# Fitting a two-helix minibinder to a BPSL0067 family protein

A tyrosine on a beta strand marks this binding site on a BPSL0067 family protein from Oxalobacteraceae. Around it lie methionines, proline-bearing loops and an arginine-rich strand, and facing them is a 72-residue minibinder. All structures and effects described here are a model's predictions, plausible but never measured.

Target: MEYRYHGDMNQLQGHDPVGTGECVALVQAYAKAPRTVYWRPGKHVIDTSYIAPGTAIATFSSPAASFQPTHGNHAALFMYAGPKDPISHQAKYIVVMDQWKGRRVRSRRIDYYSPEAAKAKRILDSDNAAAFYVIR

Starting binder: NEEEVEEAENADMMKRFKFVQDFEKRLGKFIEKNGAGDVAKIQKMEKDFEKEFMKIDKENEKKKAERRAALQ

The two are predicted to dock like this:
């Protein structure tokens, strides 16, 4: 089962933070995602040909773990993916609607980083398109 | 300044999102009217969308680079 906001995403841009102001509160409020203990990784976002706008996505610490609210982890509403790389067929970036403490609801581009580049540049999972999965 | 650049980038992202929504609506209407059985036609619609999406993406990347260079 996937969780999706069916309303107008354009009206979320610039909205005051909802709930606790943490990233998870946005997807729980709008996509009706359950408590994070029930979240499991679904489709890998940059490898998936189509993800409906408003779909709740998140990073996960390990394949079997629930979502962890530790630094580097994130949850957001998917908006769209950038062009696919012609060789890997993976999206070069994604655009999401998200929030976090001290930052209102706003669209954000998240670029793809290879594992090697992410390690070298100290890119957190929350800042790497490769780290996101559809929440199931 | 940096805030103005970030706002322009956000406006471009929201405009791109509208382009995606418009395609979804057009594809949805086609499927509602004709069904999902004409795989070749649906694939052509998706391919045409991807071509236009890539063209707009290249234009936006150029604008982004120009705006960021102007901050230097």
């Amino acid at each position: 089962m996937e969780y999706r906001y069916h309303g107008d995403m354009n009206q979320l841009q610039g909205h005051d933070p909802v709930g606790t102001g943490e990233c998870v509160a946005l997807v729980q409020a709008y996509a009706k995602a359950p408590r994070t203990v029930y979240w499991r990784p679904g489709k890998h976002v940059i490898d998936t040909s189509y993800i409906a706008p408003g779909t709740a996505i998140a990073t996960f610490s390990s394949p079997a773990a629930s979502f962890q609210p530790t630094h580097g982890n994130h949850a957001a509403l998917f908006m769209y993916a950038g062009p696919k790389d012609p060789i890997s067929h993976q999206a070069k970036y994604i655009v999401v609607m998200d929030q976090w403490k001290g930052r209102r609801v706003r669209s954000r581009r998240i670029d793809y980083y290879s594992p090697e580049a992410a390690k070298a540049k100290r890119i957190l999972d929350s800042d790497n398109a490769a780290a996101f999965y559809v929440i199931r | 300044n940096e805030e103005e650049v970030e706002e322009a980038e956000n406006a471009d992202m929201m405009k791109r999102f509208k382009f995606v929504q418009d395609f979804e609506k057009r594809l949805g209407k086609f499927i509602e009217k004709n069904g999902a059985g004409d795989v070749a036609k649906i694939q052509k619609m998706e391919k045409d969308f991807e071509k236009e999406f890539m063209k707009i993406d290249k234009e936006n990347e150029k604008k982004k680079a120009e705006r960021r260079a102007a901050l230097q």

That tyrosine is the target's Y80. The binder's first helix lays M13, R16, F17 and V20 against it, while the second reaches the target's P83 loop and R109. Each round mutates the baseline, the best binder so far, and its mutations carry forward only if the variant improves on it.

## The hydrophobic center and its polar rim

Round 1 tries E7W+F17W. E7 grazes target R106, while F17 nestles among target M9, P53, M79 and Y80. All told, the variant is predicted to bind more weakly. Both tryptophans keep the old partners, so the contacts don't explain the loss, though the larger ring may fit poorly at 17.

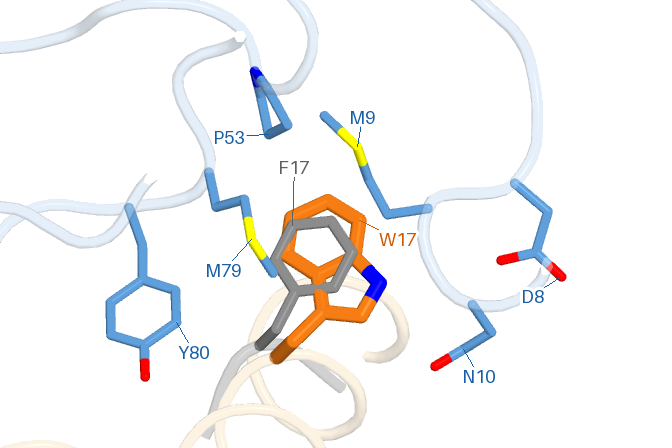
F17W among target M9, P53, M79 and Y80, with the old side chain gray, the new one orange and target residues blue. Only one of the repeated predictions is pictured each time, with dashes for its possible hydrogen bonds; the description keeps to bonds found in a majority of the models.

Round 2 is N10M+K64A. Binder N10 hydrogen-bonds to target Q13 and S107, and K64 sits near the like-charged target R109. The pair is expected to render the binder less potent. A64 removes that repulsion, but M10 only rests against target Q13 and R106, so the lost hydrogen bonds may outweigh the relief.

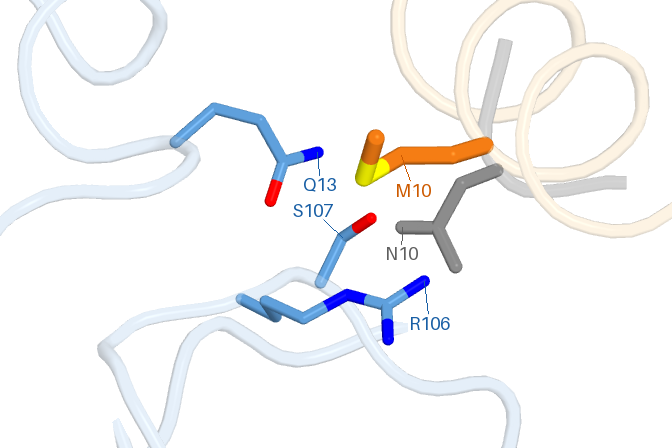
N10M beside target Q13, R106 and S107.

Round 3, N10D+E61S, changes the same asparagine and the glutamate that forms a salt bridge with target R109. This one is a drop, with worse predicted binding. D10 bonds to target Q13 and pairs with R106, but S61 hardly reaches R109, which may cost more than the new bridge returns.

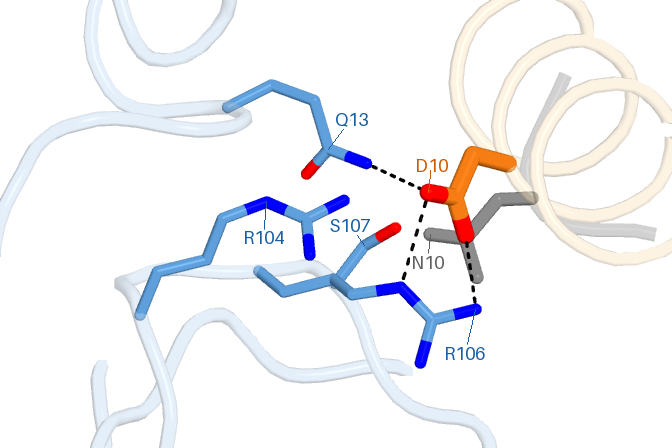
N10D with target Q13, R104, R106 and S107.

Round 4, E7F+F17L+E61Q, alters the residues facing target R106, the hydrophobic patch around M79, and R109. Adding these should make binding much weaker. The model finds no convincing placement, perhaps because an aromatic ring and a salt bridge disappear together.

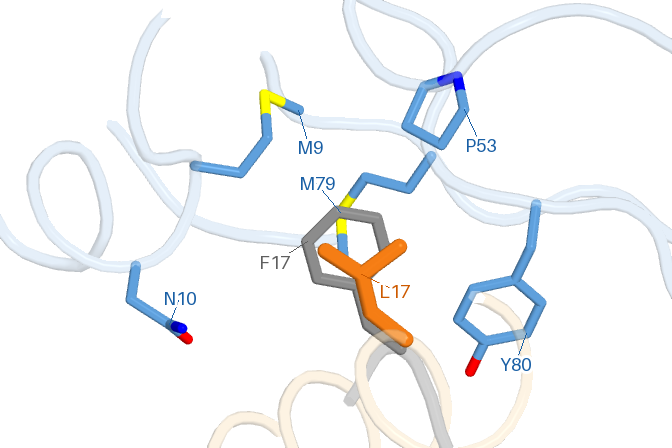
F17L with target M9, P53, M79 and Y80.

## The second helix and the target's strands

Round 5 tests K58E, reversing a second-helix charge that has no lasting target contact. Predicted binding parallels the baseline. E58 finds no partner either, which probably explains the indifference.

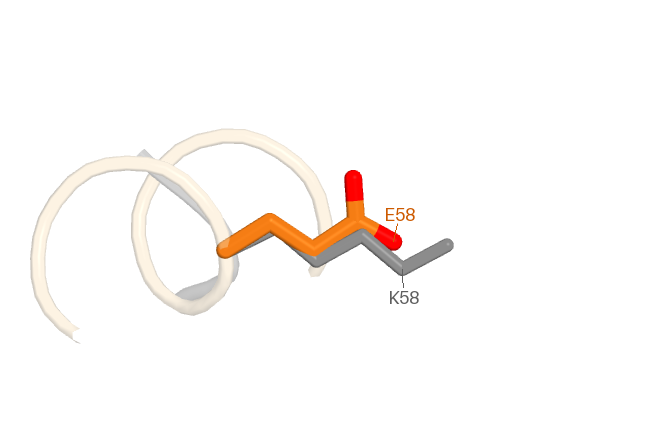
K58E, with no target residue near enough to draw.

Round 6 is M13L+F53Q+E61D. M13 lies against target V95 and S107 through R109, its backbone bonding to Y80. F53 covers target Y80, G82 and P83, and E61 pairs with target R109. Overall, the variant is predicted to bind far more strongly and becomes the baseline. L13 and D61 preserve their predecessors' contacts, while Q53 loses steady contact. The contacts offer no clear explanation, though the less flexible leucine and aspartate might hold the same interactions at a lower entropic cost.

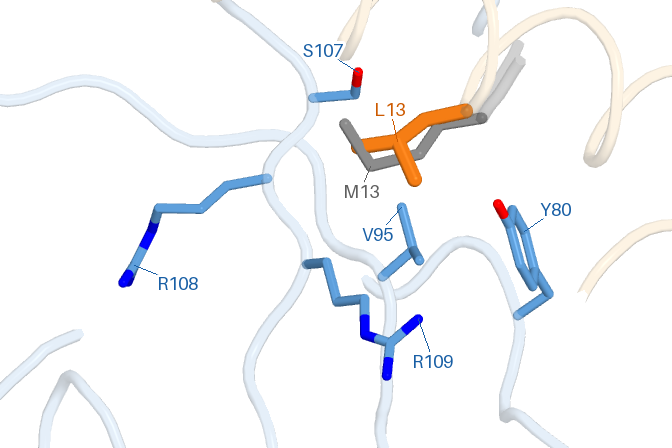
M13L against target Y80, V95 and S107 through R109.

Round 7 tries N10D+E24H+D57S. Binder N10 now only brushes the target, E24 leans on target Y50, and D57 hydrogen-bonds to target Y93. The trio is expected to leave the binder equally potent. D10 engages target Q13 and R106, while H24 and S57 keep their tyrosine partners. Added contacts need not mean a net gain.

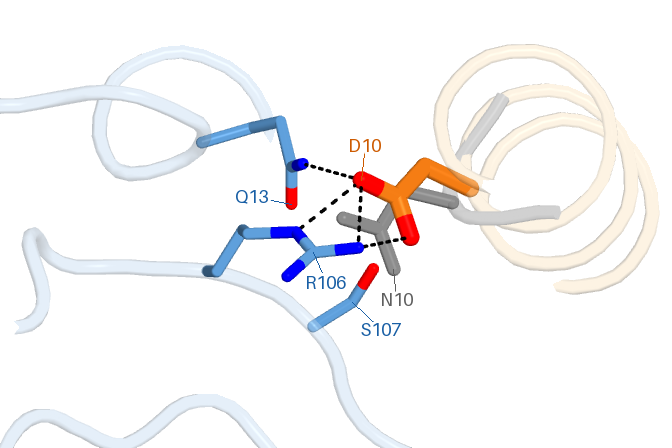
N10D near target Q13, R106 and S107.

## Along the face of the first helix

Round 8 is L13V+R16W+Q21S. L13 sits against target V95, R16 touches target Y80 and bonds to Y93, and Q21 bonds to the target's N10. It is a drop, with far worse computed binding. No reliable pose emerges. Shrinking one central side chain while enlarging its neighbor may spoil the fit.

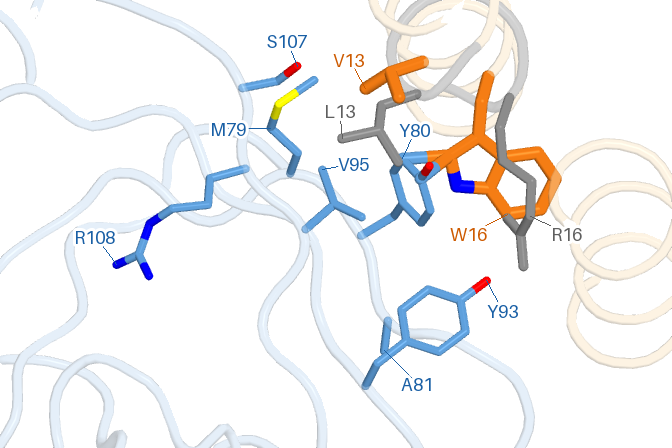
L13V and R16W around target Y80, Y93 and V95.

Round 9 tests M14Q+E24M+D57W. M14 tucks against target N10, Q13, M79 and M97, while E24 and D57 meet target Y50 and Y93, respectively. Binding is expected to become much weaker. The model cannot settle on a complex, possibly because glutamine suits the methionines poorly or tryptophan crowds the tyrosine.

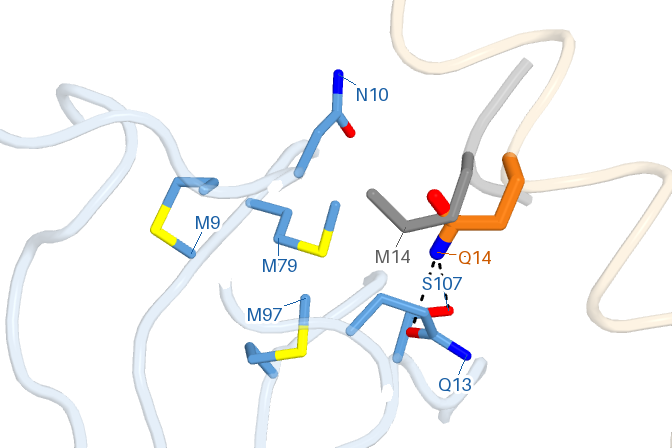
M14Q among target N10, Q13, M79 and M97.

Round 10, N10Y+F17I+V20M, replaces the lightly engaged asparagine, the ring in the hydrophobic patch and the valine on target Y80. Predicted binding falls far below the baseline. With no trustworthy pose the cause is uncertain, but branched isoleucine may be a poor substitute for a flat ring.

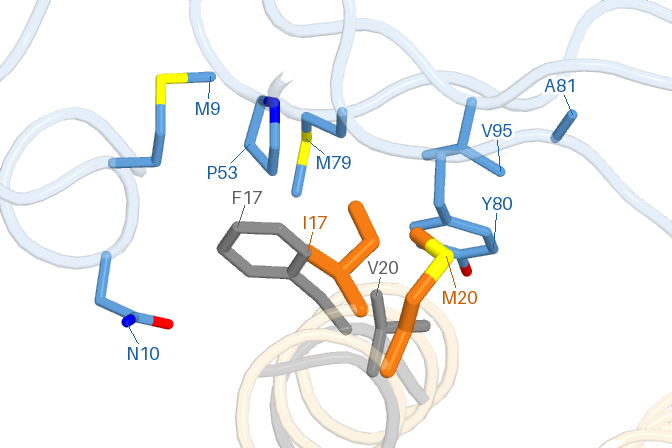
F17I and V20M, overlaid on the earlier design's pose, near target M9, P53, M79 and Y80.

Round 11 is R16Y+F17E+Q21S, changing residues that touch target Y93, the hydrophobic patch and target N10. Taken together, the variant is modelled as binding far more weakly. Its placement is again unresolved. Burying a charge at 17 is a plausible culprit, though not an isolated one.

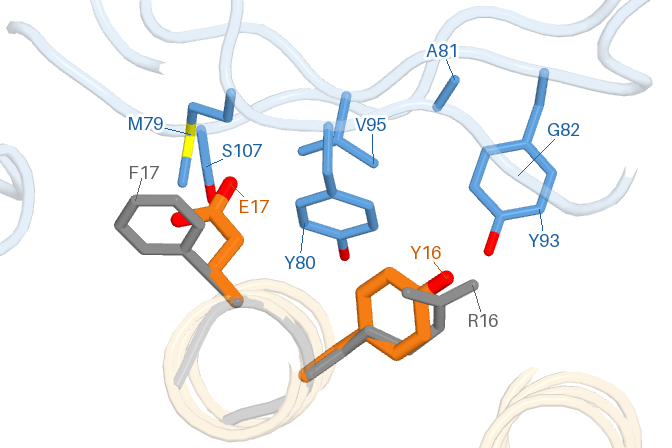
F17E and R16Y, overlaid on the earlier design's pose, near target M79, Y80 and Y93.

Round 12 tries E6Y+N10Q+D61W. E6 and D61 form salt bridges with target R106 and R109, respectively, and binder N10 skims the surface. The prediction is a far less potent binder. Q10 gains bonds to target Q13 and S107, and Y6 bonds to target R106. However, both salt bridges vanish, as does R16's bond to target Y93, which likely outweighs the gains.

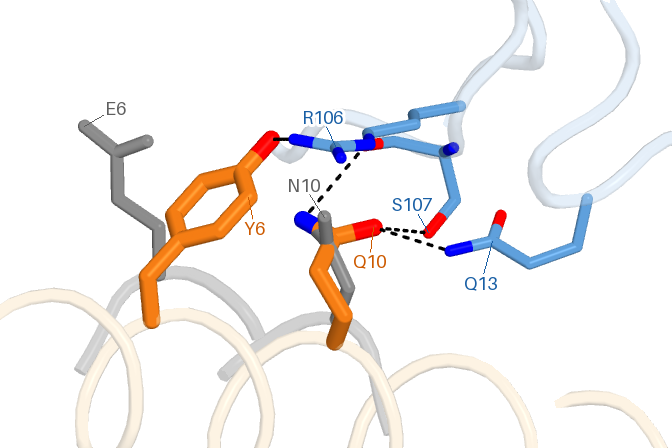
N10Q and E6Y beside target Q13, R106 and S107.

## Around the tyrosine pair

Round 13 makes one mutation, R16E, where arginine rests on target Y80 and bonds to Y93. It is a keeper, with better predicted binding, and joins the baseline. E16 touches and hydrogen-bonds to both tyrosines, and Q53 settles against target A81 through P83, although D57 loses its bond to target Y93. A carboxylate can accept bonds from both hydroxyls, and its charge probably suits this arginine-rich surface.

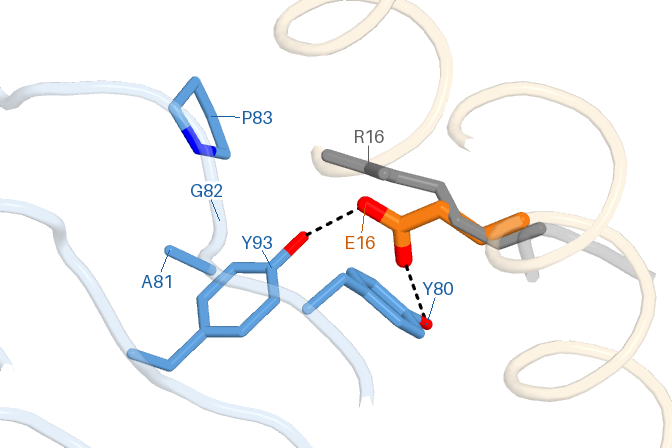
R16E with target Y80, Y93 and A81 through P83.

Round 14 is L13M+E16M+Q53M, at the positions facing target V95, the tyrosine pair and the P83 loop. These mutations should make no difference to predicted binding. M13 keeps leucine's contacts and M16 loses the tyrosine bonds. New bonds from E50 to the target's K84 backbone and from D57 to target Y93 may compensate.

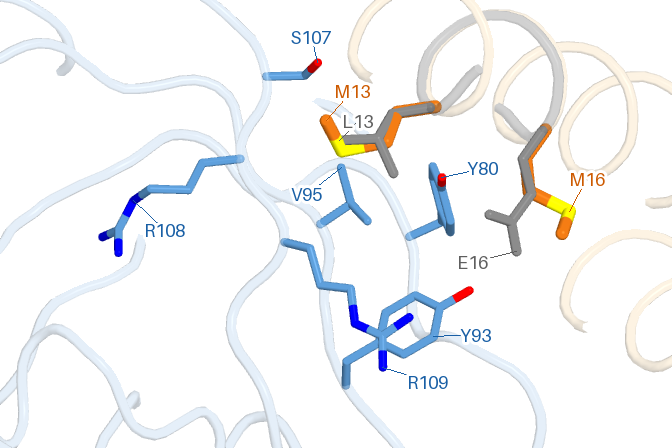
L13M and E16M near target Y80, Y93 and V95.

Round 15, V20I, adds one carbon to a side chain resting on target Y80. The variant's computed binding underperforms the baseline. I20 still touches that ring, but E16 loses its packing against target Y93, and E24 against target Y50. The extra bulk may nudge the helix out of place.

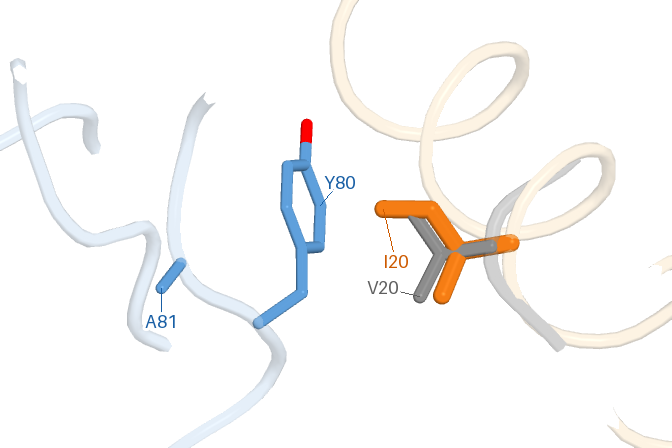
V20I beside target Y80 and A81.

Round 16 tests L13I+M54E+D57S. L13 contacts the target's strands, M54 touches target P83 and K92, and D57 now forms salt bridges with target K92 and R109. On balance, predicted binding is weaker. E54 pairs with target K92, but S57 cannot keep the bridges, I13 loses target V95 and R109, and M14 loses target Q13 and M97. Poorer packing or the lost bridges could be responsible.

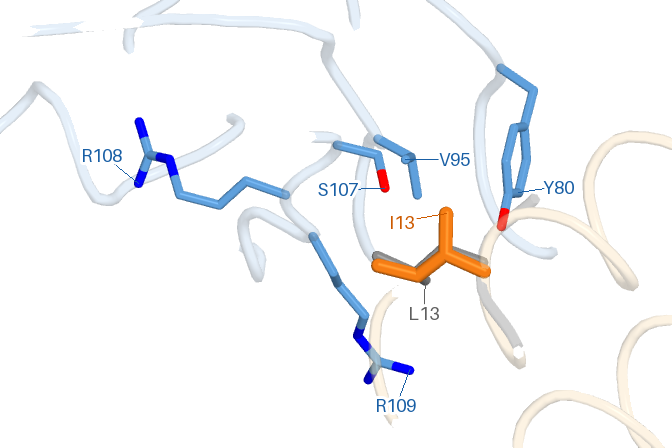
L13I with target Y80, V95 and S107 through R109.

Round 17, L13M+Q53F, restores two starting residues where leucine meets target V95 and glutamine bonds to the target's A81 backbone. The binder is expected to remain equally potent. M13 matches leucine's contacts, and F53 trades the bond for packing against target Y80. This hints that E61D mattered in round 6, although position 16 has since changed.

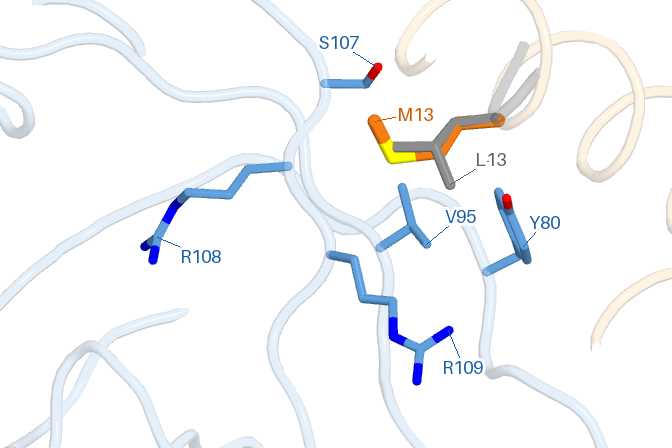
L13M against target Y80, V95 and S107 through R109.

## The strand edge and the proline loop

Round 18 is N10H+M54E. Binder N10 now lies against target Q13 and R106, and M54 against target P83 and K92. It is a drop, predicted to bind far worse. H10 bonds to the target's S107 backbone but leaves Q13, and neither E54 nor D57 pairs with target K92. Disruption at both ends of the interface may add up.

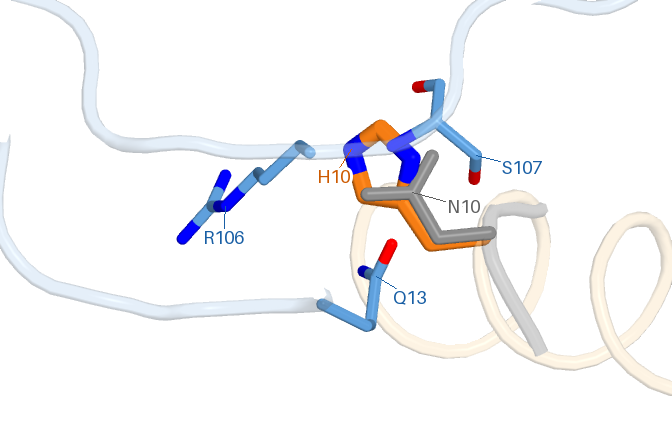
N10H near target Q13, R106 and S107.

Round 19, N10S+E50N, changes that asparagine again, along with a glutamate that grazes target P83 and K84. Adding the pair should make binding tighter, and both carry forward. S10 hydrogen-bonds to target Q13 and to S107, including its backbone. N50 rests on target P83 and bonds to the K84 backbone. Small serine may let the helix approach the strand more closely, but either mutation could supply the gain.

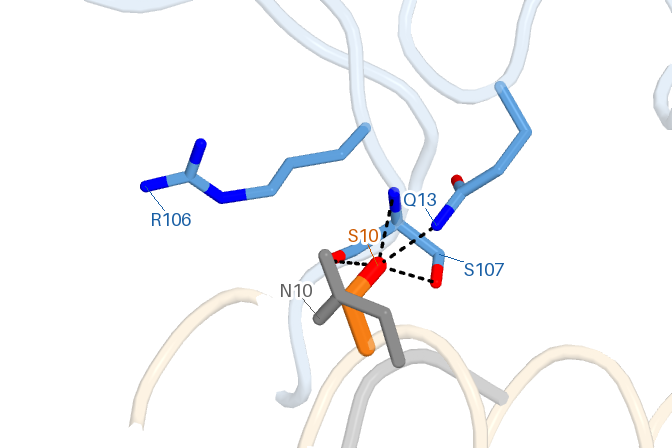
N10S beside target Q13, R106 and S107.

## The whole interface

The best design carries N10S+M13L+R16E+E50N+F53Q+E61D and is predicted to bind far better than the start, with a confidently modelled interface.

Final binder: NEEEVEEAESADLMKEFKFVQDFEKRLGKFIEKNGAGDVAKIQKMEKDFNKEQMKIDKENDKKKAERRAALQ

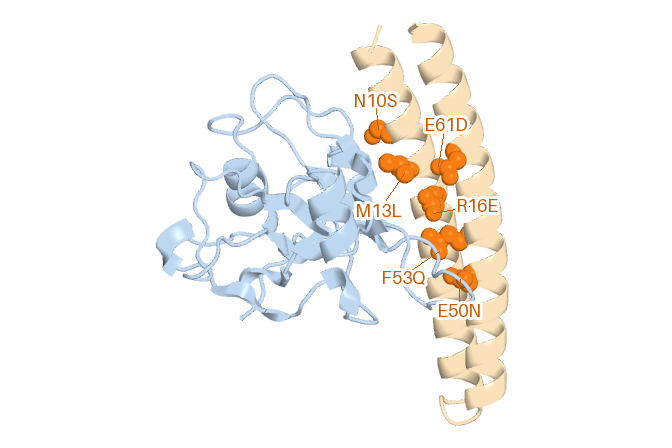
The final complex, with the target pale blue, the binder pale orange and the side chains that differ from the start as orange spheres.

The predictions favor a closely fitted hydrophobic center on the binder's first helix: leucine or methionine at 13, methionine at 14, phenylalanine at 17 and valine at 20. Beside it they favor glutamate at 16, bonding to target Y80 and Y93, the only gain traced to a single mutation.

Around the rim, they favor a small hydrogen-bonding residue at 10, amides at 50 and 53 for the target's backbone, and methionine at 54 against its prolines, though 53 also appears to tolerate hydrophobic residues. Acids at 6, 57 and 61 complement target R106, K92 and R109.

They argue against extra bulk at 20 and, less certainly because these mutations came in groups, against beta-branched residues at 13, replacing F17, glutamate at 54 and removing the negative charge at 61.